Side-chain substitutions in a minibinder for trans-hexaprenyltranstransferase

The binder covered a mostly helical surface of a bacterial trans-hexaprenyltranstransferase, where glycines and nonpolar side chains lay alongside charged and polar groups. The binder, 71 residues long, met this surface with two helices.

Target sequence: MEKMRMFGEKIGIAFQIKDDMFDFGTDDVGKPLGIDIKEKKVTLPLIYVLNHAESSEKKRMMSMVKNHNDDPKKIAEIISFVKSNGGLQYAQTQMEKYQQAAFDILNTFPPSEARTGLEQLVRYTTERNK

Starting binder sequence: PTLEEQRDAFIDEFAEIANEYIAAFEEIARTAKGRREARRLGRREYNKALRRLLRLLRKNRGTRRALALRQ

Backbone model:
Amino acid sequence: MEKMRMFGEKIGIAFQIKDDMFDFGTDDVGKPLGIDIKEKKVTLPLIYVLNHAESSEKKRMMSMVKNHNDDPKKIAEIISFVKSNGGLQYAQTQMEKYQQAAFDILNTFPPSEARTGLEQLVRYTTERNK
Amino acid sequence: PTLEEQRDAFIDEFAEIANEYIAAFEEIARTAKGRREARRLGRREYNKALRRLLRLLRKNRGTRRALALRQ
């Protein structure tokens, strides 16, 4: 059914936004940060803060991502920039938007234990901290 | 394969997992010999669907990122 395909797309997007947020830290001291930055992968939290930064700061940060992506001190500065300018809060809001879109699709199906199970699968994949 | 082809494959496999889970649950409702057996078989099918979904999501990390950025 086409609704199930749309449901899968929304979950995939929500999951990826959640995954991208981990690059900037969740206070988990055991995980390396900035893997996406080091690989020059620009993700939603960074895109948001770049789009809302003043021109000179945006230019400086983009240069660092482009030219200094393997420098640990520059990676840390980029992460701090994202965290200080609301990038993680915006990403969380967008993740919740797509998660809710998935739930809205599920709610078009009749109540059933299978629907409840699919809801649990969505929450498991999008709300976990690991 | 192109990004669009990868996206379509991800979405198709997700739909297959979800539809098979629903179908399995309907079969349990038709054939289980009582509520205890229905719950046992239902839990088994949920865990199977969850394992398949997690494998699918991990396999398609690059495709999911591309989908997220289109927004």

All structures and effects on binding described here came from computational prediction, so they are plausible estimates and were never measured. Each mutant was compared with the baseline, meaning the best design up to that point. Substitutions always refer to binder residues.

1. F14->L shortened a side chain in the first helix whose ring had rested against target F7, G8 and I11. Affinity was expected to stay about the same, and the baseline was kept. Leucine still reached target G8 and I11 but lost F7, while a few contacts shifted elsewhere. A smaller hydrophobic group apparently covered this patch adequately.

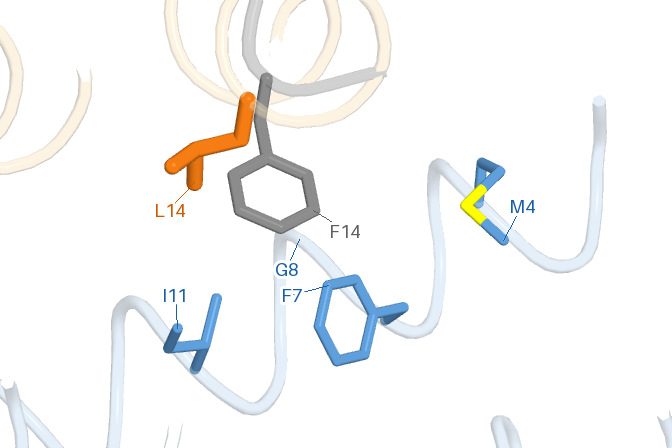
F14->L is shown with the old side chain in gray, the new one in orange, and target M4, F7, G8 and I11 in blue. In every panel, a dashed line is a polar contact in that particular model; the text goes by what most predictions agree on, which may be fewer bonds.

2. In the second helix, L53->V replaced a leucine that touched target T125. The substitution was expected to enhance affinity and was carried forward. Valine contacted target L121 instead, and binder Y46 gained a hydrogen bond to the backbone of that residue, although binder L50 lost touch with it. The shorter side chain may have let the helix settle more favorably.

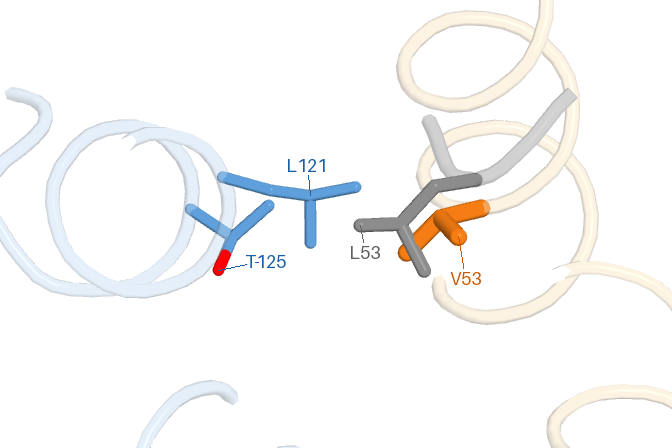
L53->V is shown beside target L121 and T125.

3. L50->R put a charged residue where a leucine of the second helix had leaned on target Y124. This was expected to reduce affinity, so leucine stayed. Arginine reached both target L121 and Y124, but the hydrogen bond from binder Y46 was among the contacts lost. Placing a charge against these largely nonpolar side chains probably cost more than the added contact returned.

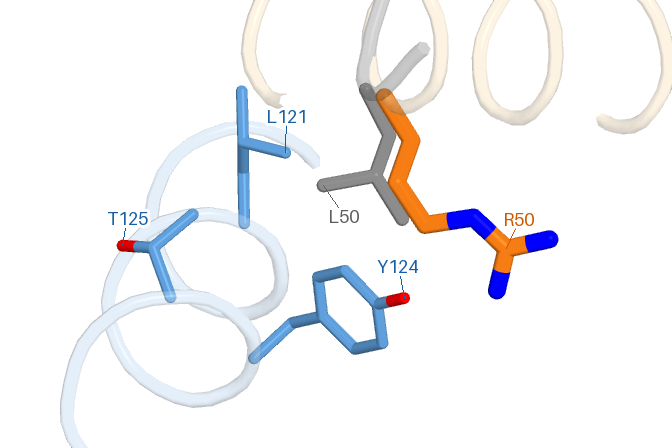
L50->R is shown with target L121, Y124 and T125.

4. One turn farther along, L54->F exchanged another leucine touching target Y124 for an aromatic residue. A large reduction in affinity was expected, and the mutant was set aside. It could not be placed reliably on the target, so its contacts were unknown. One possibility was that the rigid ring did not fit between the helices.

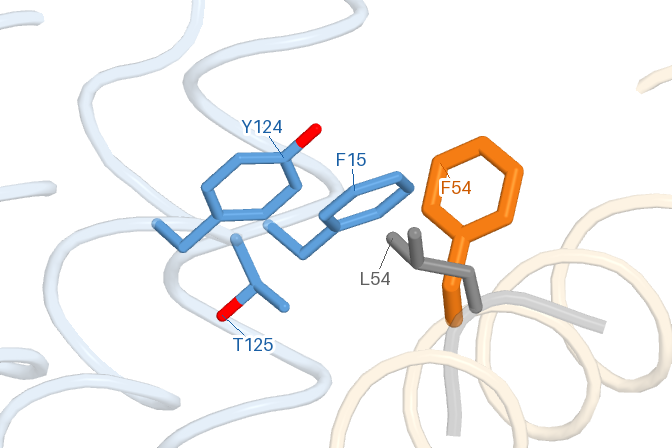
L54->F is shown with the mutant laid onto the earlier design's pose, near target F15, Y124 and T125.

5. Y21->I removed a tyrosine of the first helix that lay across target A114, G117 and L118. The change was expected to reduce affinity sharply and was not kept. No dependable bound arrangement emerged. Alanine and glycine leave a shallow hollow on a helix, which a long, flat ring may have filled far better than isoleucine could.

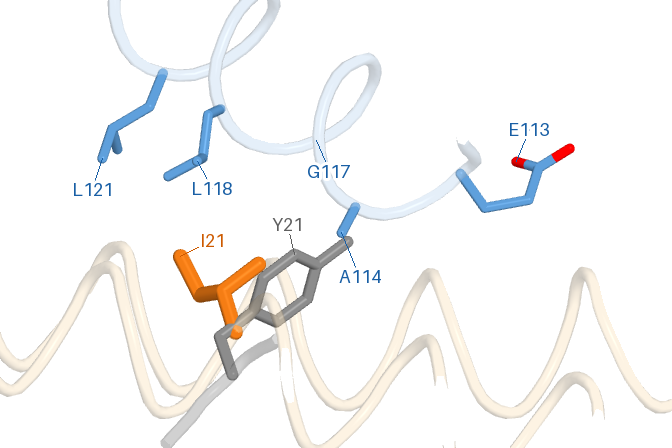
Y21->I is shown facing target E113, A114, G117, L118 and L121.

6. F25->I replaced the aromatic residue one turn away, which touched target E113 and A114. With affinity expected to be enhanced, this mutant became the baseline. Isoleucine kept both partners, and binder I22 gained a contact with target A114, while binder Q71 lost one with target I13. Less bulk here perhaps allowed the neighboring side chains to fit more closely.

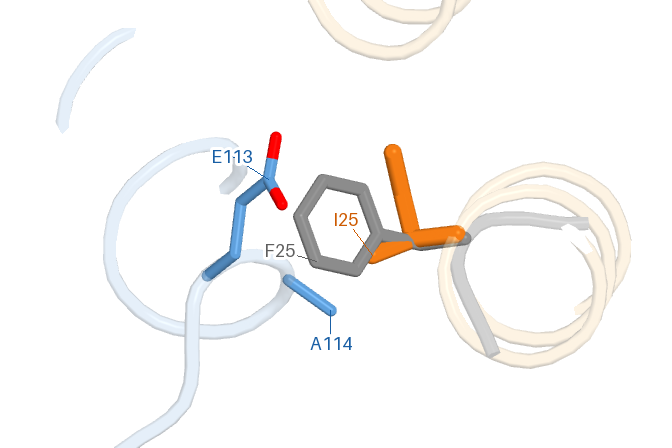
F25->I is shown next to target E113 and A114.

7. Y21->V placed a small branched residue at the site where tyrosine covered target A114, G117 and L118. Affinity was expected to fall steeply, and tyrosine was retained. As with isoleucine, the prediction gave no trustworthy placement of the binder. Together the two mutants suggested that hydrophobicity alone was insufficient here, and that the reach or shape of tyrosine mattered.

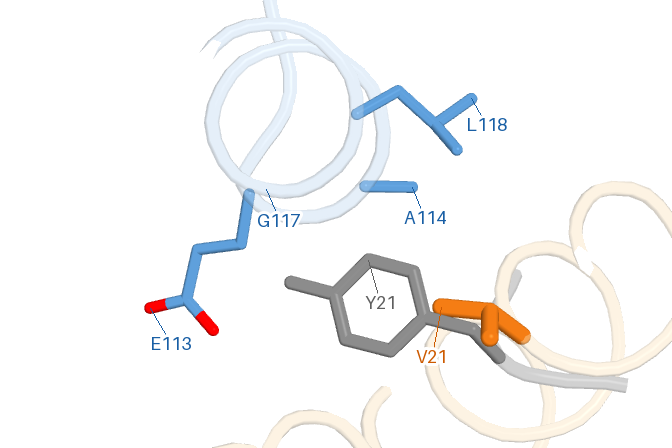
Y21->V is shown with target E113, A114, G117 and L118.

8. F14->S introduced a small polar residue in place of the ring, which in this baseline contacted target F7 and G8. The expected effect was reduced affinity, so the baseline stood. Serine touched only target G8, and the hydrogen bond from binder Y46 disappeared. Since leucine had been tolerated, the position seemed to need nonpolar bulk, though not necessarily a ring.

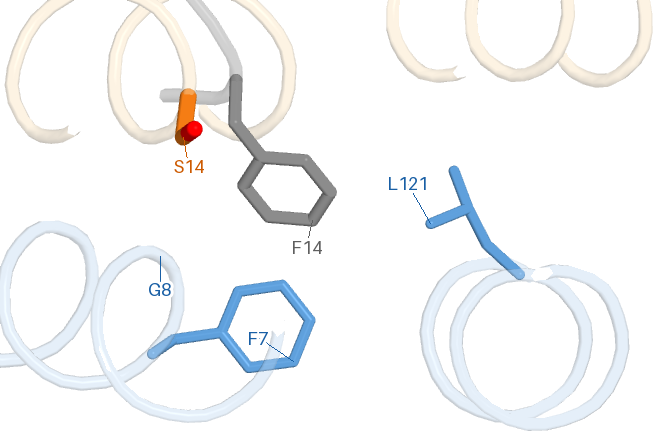
F14->S is shown with target F7, G8 and L121.

9. Y46->M altered a tyrosine of the second helix that lay against target G117, Q120 and L121 and hydrogen-bonded to the backbone of the last. The mutant was expected to have reduced affinity and was dropped. Methionine contacted target G117, L121 and Y124, but gave up Q120 and the hydrogen bond. A flexible chain with no hydroxyl probably could not replace both roles of tyrosine.

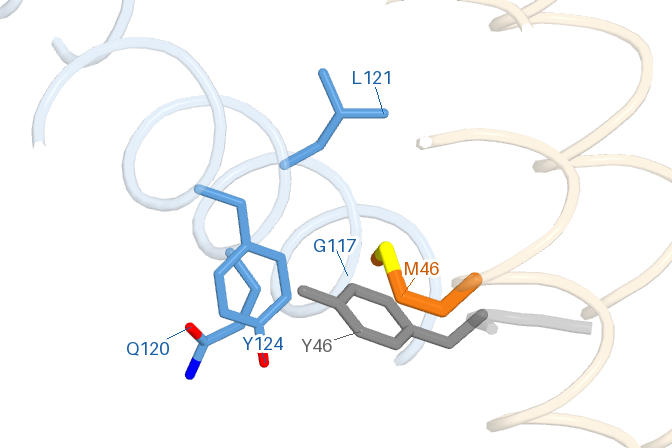
Y46->M is shown among target G117, Q120, L121 and Y124.

10. I11->W enlarged a residue in the binder's first helix that touched target R5. Tryptophan was expected to reduce affinity, and isoleucine remained. The new ring contacted target R5 and E9, while binder F10 shifted from target G12 to G8. These contacts did not clearly explain the result.

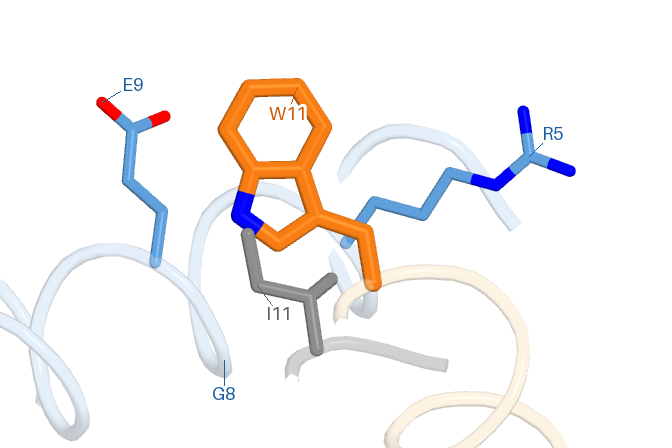
Binder I11->W is shown near target R5, G8 and E9.

11. R64->L removed a charge from the second helix. The arginine had touched target F15 and Q16 in the starting design, but had no stable partner in the current baseline. This substitution was expected to enhance affinity greatly, and it was adopted. Leucine settled against target G12 and Q16, and binder F10, R61 and A68 gained contacts with target G8, Q16 and I17, respectively. A nonpolar side chain probably suited the exposed patch at the glycine better than a mobile, charged one, helping nearby residues to seat.

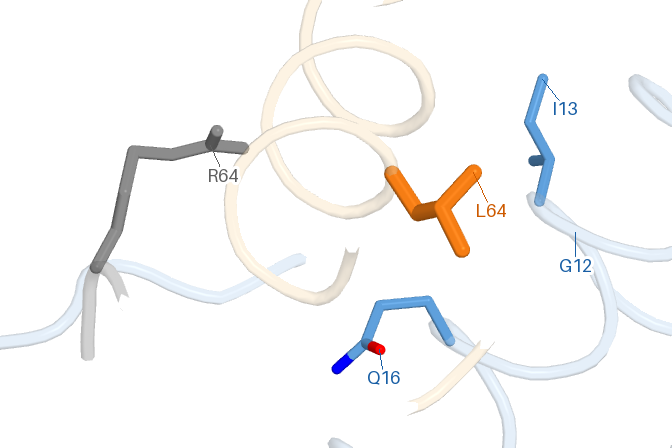
R64->L is shown with the old binder laid onto the new pose, beside target G12, I13 and Q16.

12. Near the end of the second helix, L69->V trimmed a side chain that contacted target V42 and L44. No appreciable change in affinity was expected, and the baseline kept leucine. Valine met target T43, L44 and I47. This junction of loop and helix seemed to offer either aliphatic residue a comparable resting place.

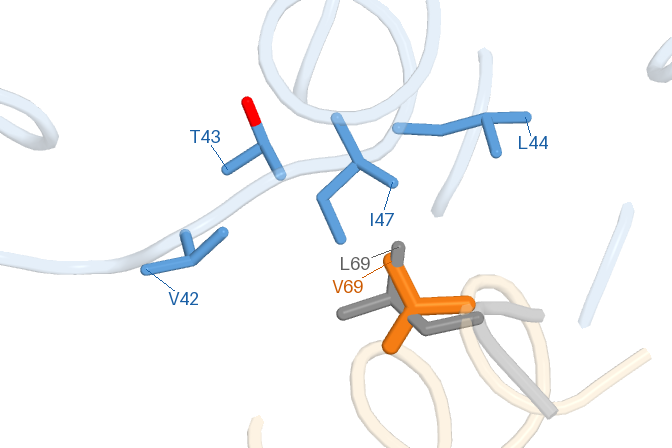
L69->V is shown with target V42, T43, L44 and I47.

13. R65->T replaced an arginine of the second helix that formed a salt bridge with target D20 but also lay near the positive charge of target K41. On balance the substitution was expected to reduce affinity, and it was discarded. Threonine touched target Q16, and new backbone hydrogen bonds linked binder positions 60, 62 and 65 to that glutamine. However, the bridge to target D20 vanished, as did one between binder R7 and target E9. The lost charge pairs likely outweighed the gains.

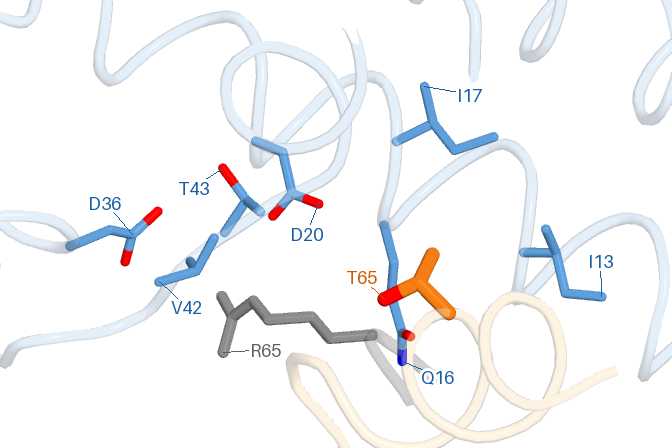
R65->T is shown amid target residues including Q16, D20 and D36.

14. L50->V shortened the leucine resting on target Y124. Expected affinity was essentially unchanged, so the substitution was not carried forward. Valine contacted target L121 and Y124, just as arginine had. The different outcomes of the two mutants suggested that nonpolar character mattered more here than simply reaching those partners.

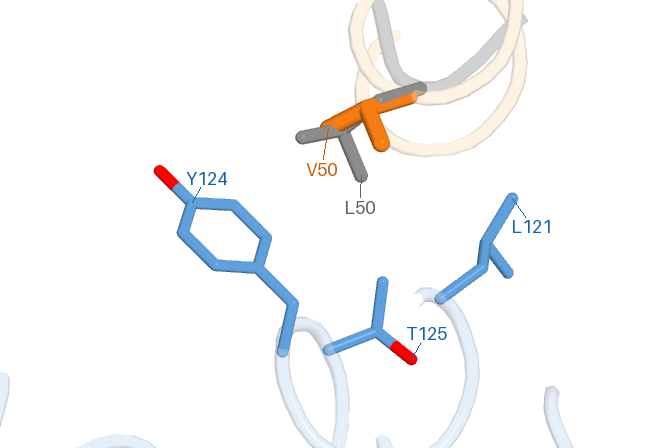
L50->V is shown against target L121, Y124 and T125.

15. D8->E lengthened an acidic side chain in the first helix that formed a salt bridge with target R5. It was expected neither to enhance nor to reduce affinity noticeably, and aspartate stayed. Glutamate made the same bridge, presumably because the flexible arginine could accommodate either length.

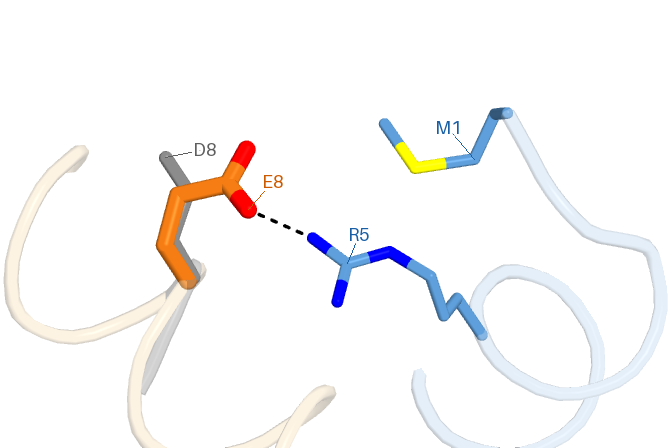
D8->E is shown with target M1 and R5.

16. A49->L added bulk to the second helix where alanine only grazed target L121. Affinity was expected to remain much as before, and the baseline was unchanged. Leucine made fuller contact with target L121, and binder A15 reached target M4, but the hydrogen bond from binder Y46 was lost. The gains and the loss may have cancelled.

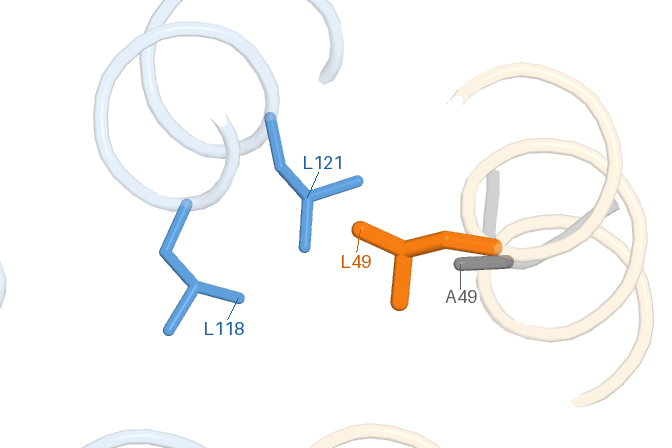
A49->L is shown near target L118 and L121.

The best design overall was mutant 11, which combined L53->V, F25->I and R64->L. Its interface was predicted with confidence, and its affinity was expected to be much higher than that of the starting design.

Final binder sequence: PTLEEQRDAFIDEFAEIANEYIAAIEEIARTAKGRREARRLGRREYNKALRRVLRLLRKNRGTLRALALRQ

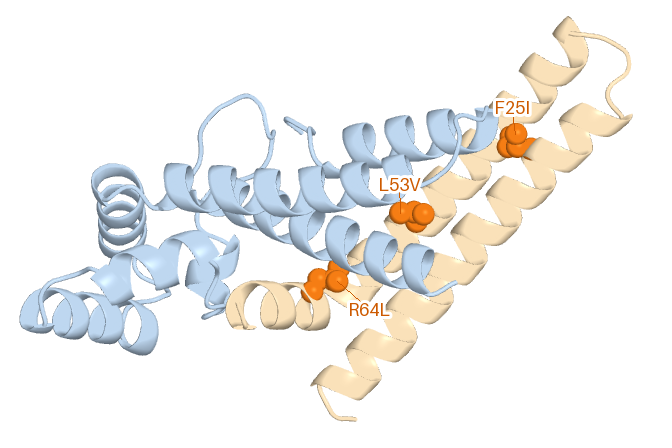
The whole final complex is shown with the target in pale blue, the binder in pale orange, and the side chains that differ from the start as orange spheres.

The predictions favored a binder with tyrosines at positions 21 and 46, one covering target A114, G117 and L118 and the other hydrogen-bonding to the backbone of target L121. Around them, nonpolar side chains of moderate size were preferred: isoleucine at binder position 25, valine at 53, and leucine or valine at 50. The target's G8 and G12 were best covered by hydrophobic groups, with phenylalanine or leucine at binder position 14 and leucine at 64, the source of the largest predicted gain. Charges appeared useful where they had partners, as with binder R65 opposite target D20, and either acid served at binder position 8 opposite target R5.

The predictions disfavored replacing either tyrosine with the aliphatic residues tried, and introducing large rings at binder positions 11 or 54. They also weighed against arginine at binder position 50, serine at 14 and threonine at 65. Extra contact alone did not reliably raise predicted affinity, which seemed to depend more on matching the size and polarity of each side chain to the patch beneath it.